The binder covered a mostly helical surface of a thioredoxin-like fold domain-containing protein from Hyphomicrobiales. One part of this surface offered a cluster of charged side chains, and the other a helix bearing an aspartate, a tryptophan and two glycines.

Target sequence: MPLLLSLPAFAAELVMYTRNGCPFCLRFEREVAPVYAKTREGKAAPLRRIDLPAGGVRGEGLREPVIATPTFVLVEEGEEVGRITGYLNDDMFWGLLGRLVAVIETPDQVQRSGTQTQ

Starting binder, a nanobody: QVQLVESGGGLVRTGGSLRLSCAASGSTSGIIFWKWYRQAPGLQREWIATITSGGFTAYASSVEGRFTGSRENEETVYLYLNNLEPEDTAVYYCEVFDKADEEYYWGQGTQVTVSS

Here is the predicted structure of the unmutated complex.
Amino acid sequence: MPLLLSLPAFAAELVMYTRNGCPFCLRFEREVAPVYAKTREGKAAPLRRIDLPAGGVRGEGLREPVIATPTFVLVEEGEEVGRITGYLNDDMFWGLLGRLVAVIETPDQVQRSGTQTQ
Amino acid sequence: QVQLVESGGGLVRTGGSLRLSCAASGSTSGIIFWKWYRQAPGLQREWIATITSGGFTAYASSVEGRFTGSRENEETVYLYLNNLEPEDTAVYYCEVFDKADEEYYWGQGTQVTVSS
Repeated sequence: MPLLLSLPAFAAELVMYTRNGCPFCLRFEREVAPVYAKTREGKAAPLRRIDLPAGGVRGEGLREPVIATPTFVLVEEGEEVGRITGYLNDDMFWGLLGRLVAVIETPDQVQRSGTQTQ
Repeated sequence: QVQLVESGGGLVRTGGSLRLSCAASGSTSGIIFWKWYRQAPGLQREWIATITSGGFTAYASSVEGRFTGSRENEETVYLYLNNLEPEDTAVYYCEVFDKADEEYYWGQGTQVTVSS
């Protein structure tokens, strides 16, 4: 059976931890979200929104707890490959996102460091 | 609606430098980011740099510290390639995303060849 294939077994998501009334979350929703799905990055890592509970979240797959909104975590196969903490403006978001998504498309061609931060 | 032309490639020795340029024409005001990719024969295309319209830059680890991108103006970006190694031999492509068109545009590429 050909198949069918398929969804790639390596599909990624960009998980946005958000909260009602968060001003920078609302800026992201106005400035980036309308075109996100049209970009190569958005097609590679579709956006999924999670309301951040009081106290934050942690658990399997996250490298560190998420305690602030917005926080964007790139997840591949249930494991965090990187994150963007906060949202300043669309220009910086696009630059940082491009670096993150390149990790999952060409893992050996992106900065590989335990100290890489957003 | 946007056309891109890369230029500046050539043959250099190991340790040499080149400046690539990407020139856009057409309706360029919607471009939100510029990316550089390269592709060596038999390998997959590799992202190497992003330059946003506001001037933010990011690099792949394989070139960080050696390559520098800059935005010259609304229609032109540069990629400075320093301390070139034979492994940098590839065709280098510029890509833009234009939010007004919601489309990507690519150039035809420029060849960089680094000899030992």

Numbering runs sequentially along each chain and follows no antibody scheme. The binder's CDR1 and CDR2 lay against the target helix from D91 to R99, while CDR3 met target K38, T39 and R40. All structures and outcomes here were computed, and no affinity was measured.

## Design 1: K35N, G54N, Y104L

Binder K35 in CDR1 had formed a salt bridge with target E41, and G54 in CDR2 a backbone hydrogen bond to target D91. Y104 in CDR3 had rested on target T39 and R40, bonding to the latter's backbone. With all three replaced, predicted binding was far weaker than at the start. No reliable pose emerged, and no single substitution could be blamed.

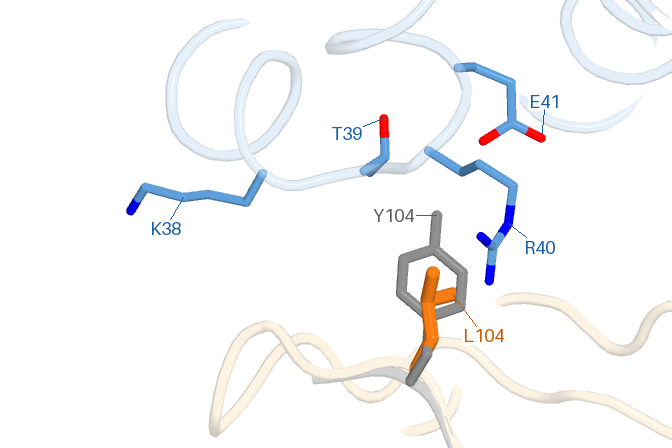
Y104L laid onto the earlier pose, with the old side chain gray, the new one orange, and target K38, T39, R40 and E41 blue. Dashes in these pictures mark polar contacts in a single prediction; only those that persist from model to model count as bonds in the text.

## Design 2: F97Y

Binder F97 in CDR3 had touched target K38 and T39. Predicted binding improved with tyrosine, and F97Y was carried forward. Y97 kept only the T39 contact, and the pose shifted: binder W47 gained target G98, binder F56 gained target D91, and binder A58 eased off target R99. The new hydroxyl had no evident partner, so the benefit may have come from this repositioning.

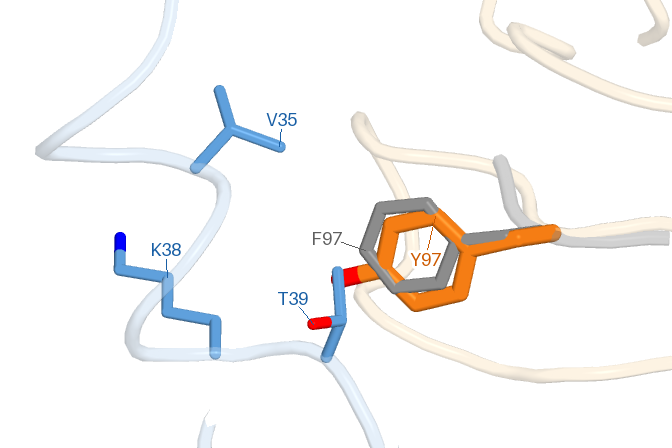
F97Y beside target V35, K38 and T39.

## Design 3: Y59E, Y97L, Y104L

Binder Y59 in CDR2 had made a backbone hydrogen bond to target R99, Y97 had touched target T39, and Y104 had hydrogen-bonded to target R40 and E41. The substitutions were predicted to be detrimental and were dropped. In a shifted pose, E59 had no lasting contact, L97 met target V35 and W94, and L104 met target K38. Salt bridges to target K38 and R40 disappeared, suggesting that new packing did not repay the lost polar contacts.

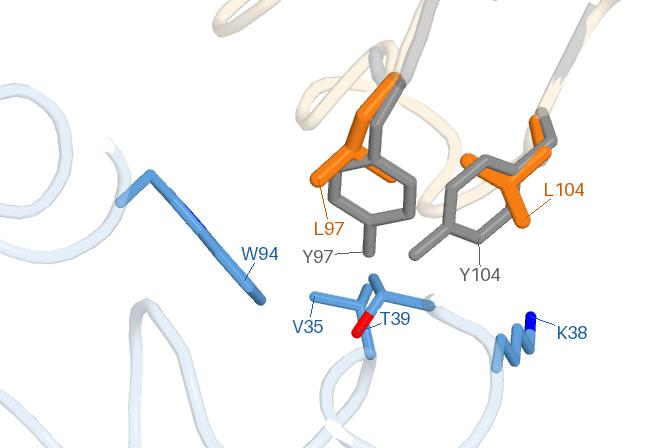
Y104L and Y97L near target V35, K38, T39 and W94, with the old binder laid onto the new pose.

## Design 4: T52Y

Binder T52 in CDR2 had hydrogen-bonded to target D91 while nestling against both D91 and W94. Given tyrosine, the binder was expected to bind far worse than the best design so far, and it could not be placed reliably. The ring was probably too large for the space.

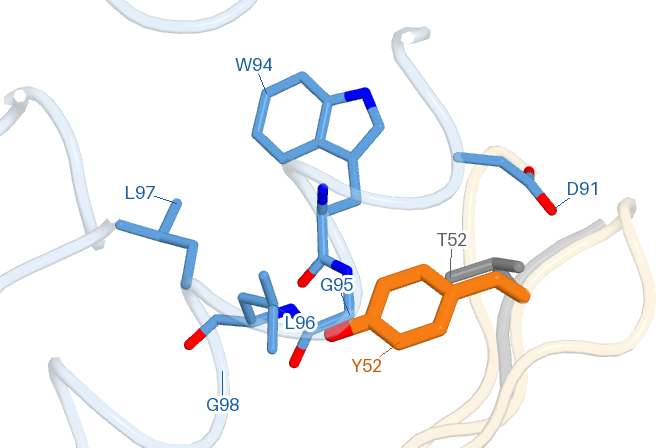
T52Y laid onto the earlier pose, near target D91, W94 and G95.

## Design 5: F56L, Y59R, Y97R

Binder F56 in CDR2 had covered target D91, M92, G95 and L96, while Y59 and Y97 had met target R99 and T39 respectively. This variant's computed binding was much weaker, with no dependable pose. Losing a flat ring over the glycine may have hurt, as may adding arginines near a basic surface, but these effects were not separated.

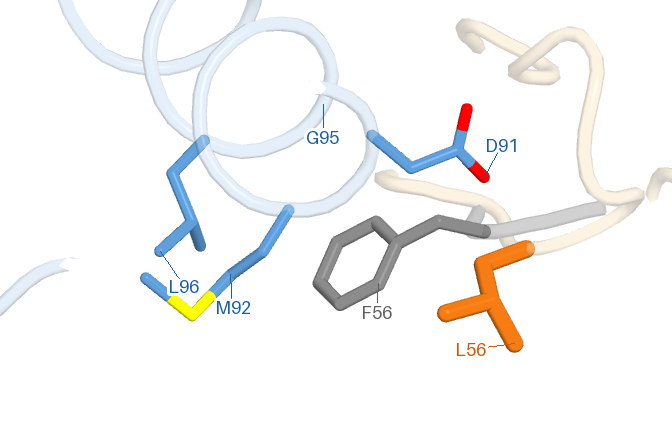
F56L laid onto the earlier pose, over target D91, M92, G95 and L96.

## Design 6: E95K

Binder E95 in CDR3 had formed a salt bridge with target R40. After the substitution, predicted binding deteriorated sharply and the pose became uncertain. Reversing the charge probably turned attraction to the arginine into repulsion.

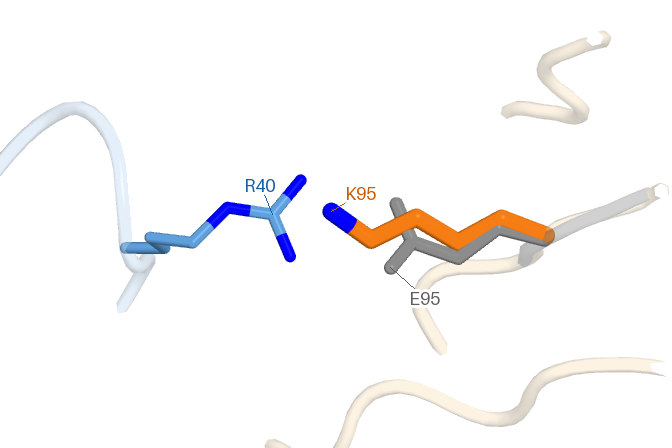
E95K laid onto the earlier pose, beside target R40.

## Design 7: T52N

Binder T52, the neighbour of target D91 and W94, became asparagine. This was predicted to be highly detrimental, and no convincing complex resulted. Asparagine can form hydrogen bonds but has a different reach and lacks threonine's methyl group, so polarity alone was apparently insufficient.

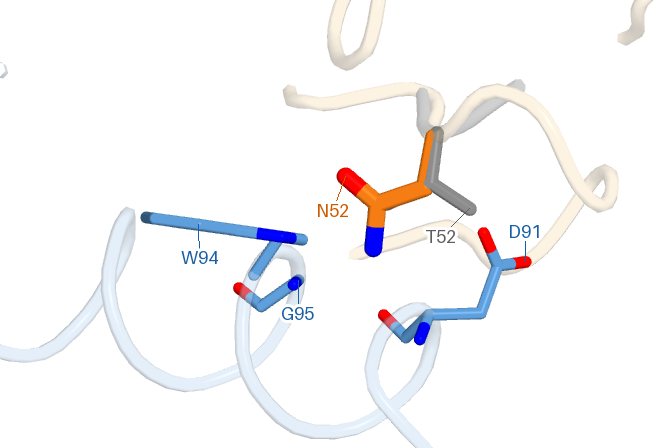
T52N laid onto the earlier pose, near target D91, W94 and G95.

## Design 8: A58T

Binder A58 in CDR2 had only grazed target G95 and R99. With threonine, the binder was expected to bind better, and A58T joined F97Y in the best design so far. T58 hydrogen-bonded to the backbone of target G95 and fitted against G95, L96 and R99. The slightly larger side chain seems to have filled spare room while finding a polar partner.

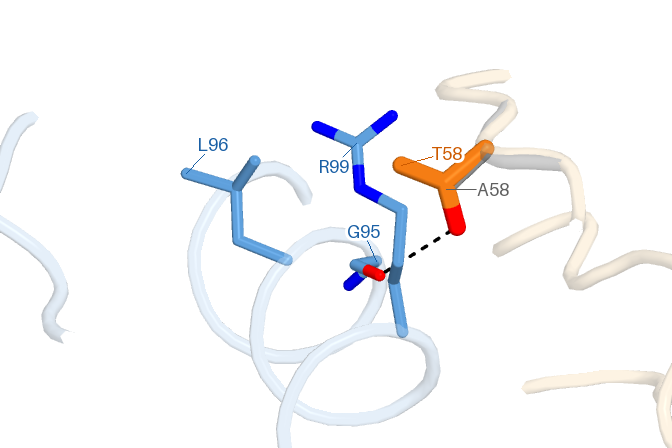
A58T beside target G95, L96 and R99, with the old binder laid onto the new pose.

## Design 9: I32F, G55K, Y104A

Binder I32 in CDR1 had leaned on target W94, G55 in CDR2 had brushed target D91, and Y104 had engaged target T39, R40 and E41. Modelled binding was far weaker than that of the best design so far, with no trustworthy pose. Alanine could hardly have reproduced the tyrosine's contacts, though the two enlarged residues may also have contributed.

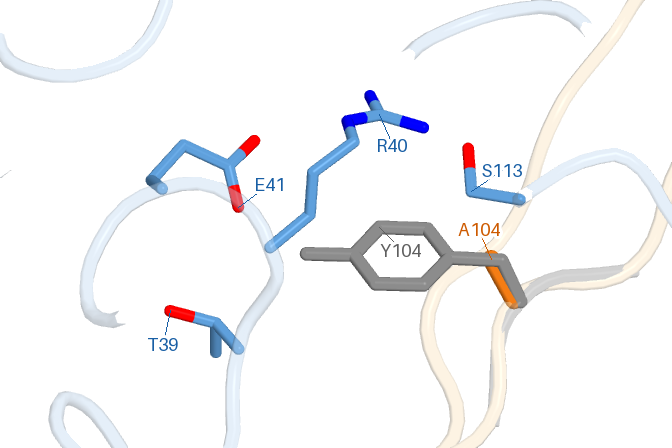
Y104A laid onto the earlier pose, near target T39, R40 and E41.

## Design 10: Y104R

Binder Y104, which had lain against target T39 and R40 and hydrogen-bonded to E41 and the R40 backbone, was replaced alone. Predicted binding fell steeply, leaving no credible pose. Arginine removed the aromatic ring and probably brought an unwelcome positive charge close to target R40.

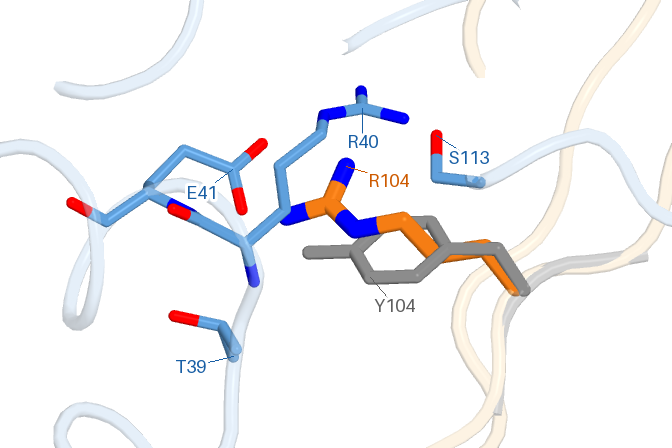
Y104R laid onto the earlier pose, near target T39, R40 and E41.

## Design 11: T52I

Isoleucine replaced binder T52 beside target D91 and W94, keeping the branched shape. The substitution was predicted to be severely detrimental, and the binder's placement was unresolved. Isoleucine has no hydroxyl to offer D91. Together with tyrosine and asparagine, it suggested that this position needed both compactness and a well-placed hydroxyl.

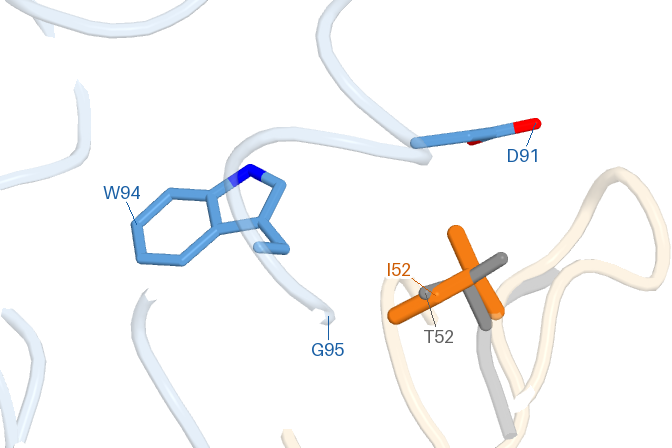
T52I beside target D91, W94 and G95.

## Design 12: I32T

Binder I32 had made a nonpolar contact with target W94. Given threonine, the binder was expected to bind worse. T32 still touched W94, and a few contacts changed elsewhere. A smaller, more polar side chain was presumably a poorer partner for the indole ring.

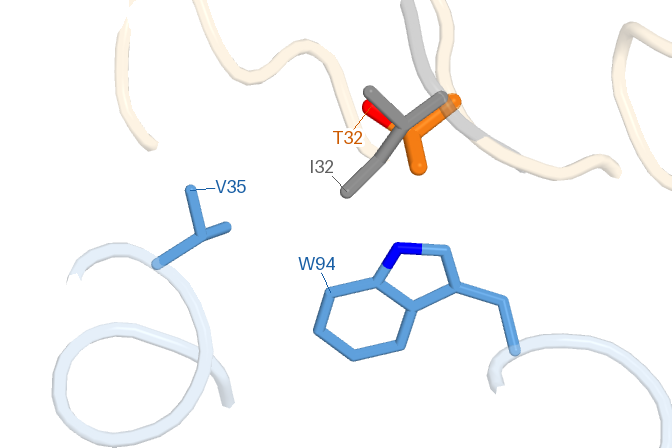
I32T beside target V35 and W94.

## Design 13: I32A

The same binder isoleucine, resting on target W94, was shortened to alanine. This variant's predicted binding was far weaker than that of the best design so far. A32 scarcely reached W94, and binder W47 lost target G98. A new salt bridge from binder E64 to target R99 apparently could not make up for the missing packing.

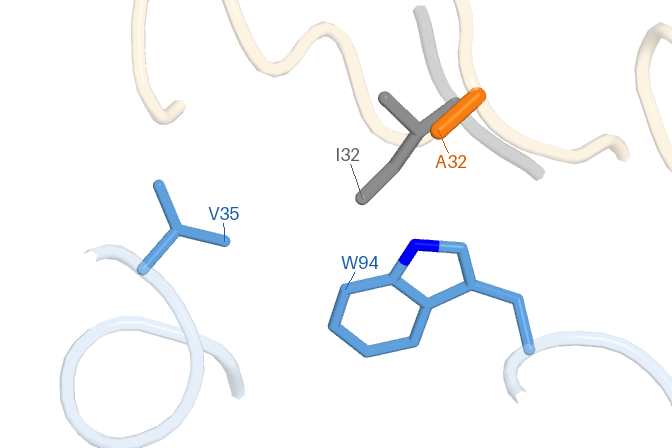
I32A beside target V35 and W94.

## Design 14: S53R, G54K, T57V

In the binder's CDR2, S53 had skimmed target D91, G54 had made a backbone hydrogen bond to it, and T57 had lacked a stable target contact. Computed binding improved, and all three substitutions were kept. R53 and K54 both made backbone hydrogen bonds to D91, K54 also lay against it, and V57 still had no steady partner. Positive charge near the aspartate may have helped, but no salt bridge appeared and no substitution was tested alone.

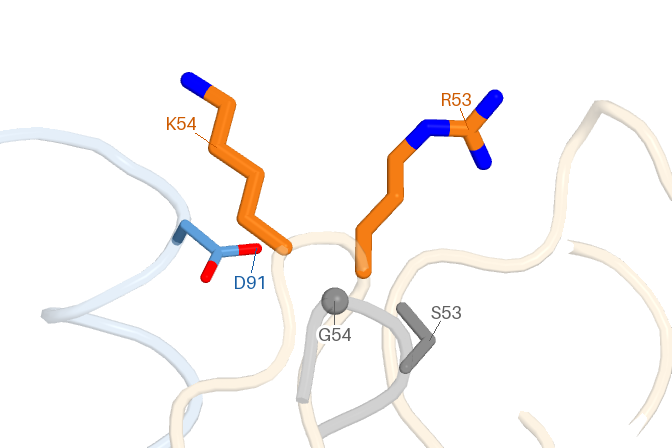
G54K and S53R beside target D91.

## Design 15: F33L, T58A, E102A

Binder F33 in CDR1 had touched target W94, T58 had held target G95, L96 and R99, and E102 in CDR3 had met target K38. The combination was predicted to be strongly detrimental and gave no reliable pose. It undid the earlier gain at position 58, although shrinking the other two side chains may have added to the loss.

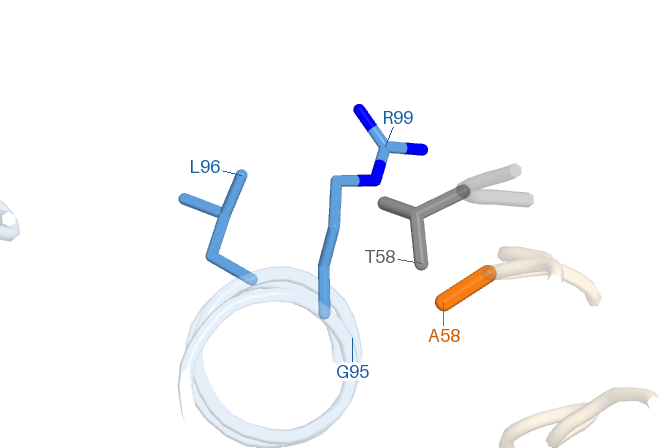
T58A beside target G95, L96 and R99.

## Design 16: I32K

Lysine replaced binder I32 against target W94. The resulting binder was expected to bind far worse than the best design so far. K32 formed a salt bridge with target D90, but both it and binder T52 lost their packing against W94. As with threonine and alanine, poorer nonpolar cover of the tryptophan was the likely cost.

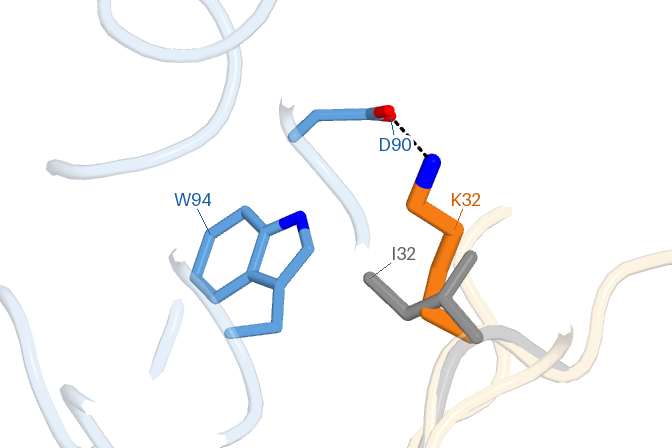
I32K near target D90 and W94, with the old binder laid onto the new pose.

## What the target wanted from a binder

The best overall was design 14, carrying S53R, G54K, T57V, A58T and F97Y. Its interface was modelled with confidence, and its predicted binding was far better than at the start.

Final sequence: QVQLVESGGGLVRTGGSLRLSCAASGSTSGIIFWKWYRQAPGLQREWIATITRKGFVTYASSVEGRFTGSRENEETVYLYLNNLEPEDTAVYYCEVYDKADEEYYWGQGTQVTVSS

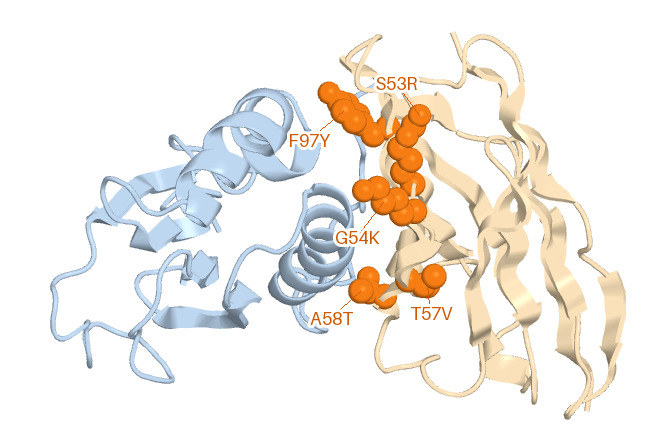
The final complex, with the target pale blue, the binder pale orange, and side chains that differ from the start as orange spheres.

Along the target helix, the predictions favored nonpolar cover for W94, supplied by binder I32 and F33, and a compact hydroxyl for target D91, supplied by binder T52. They also favored threonine at binder position 58, which joined the ring of F56 over target G95. Binder R53, K54 and V57 were favored as a group.

At the charged cluster, they favored an acid at binder position 95 facing target R40, and tyrosines at positions 97 and 104. Binder K35 kept its salt bridge to target E41, though it was never changed alone.

The predictions argued against positive charge at binder positions 95 and 104, against small or polar residues at 32, and against exchanging T52 for a bulkier or hydroxyl-free side chain.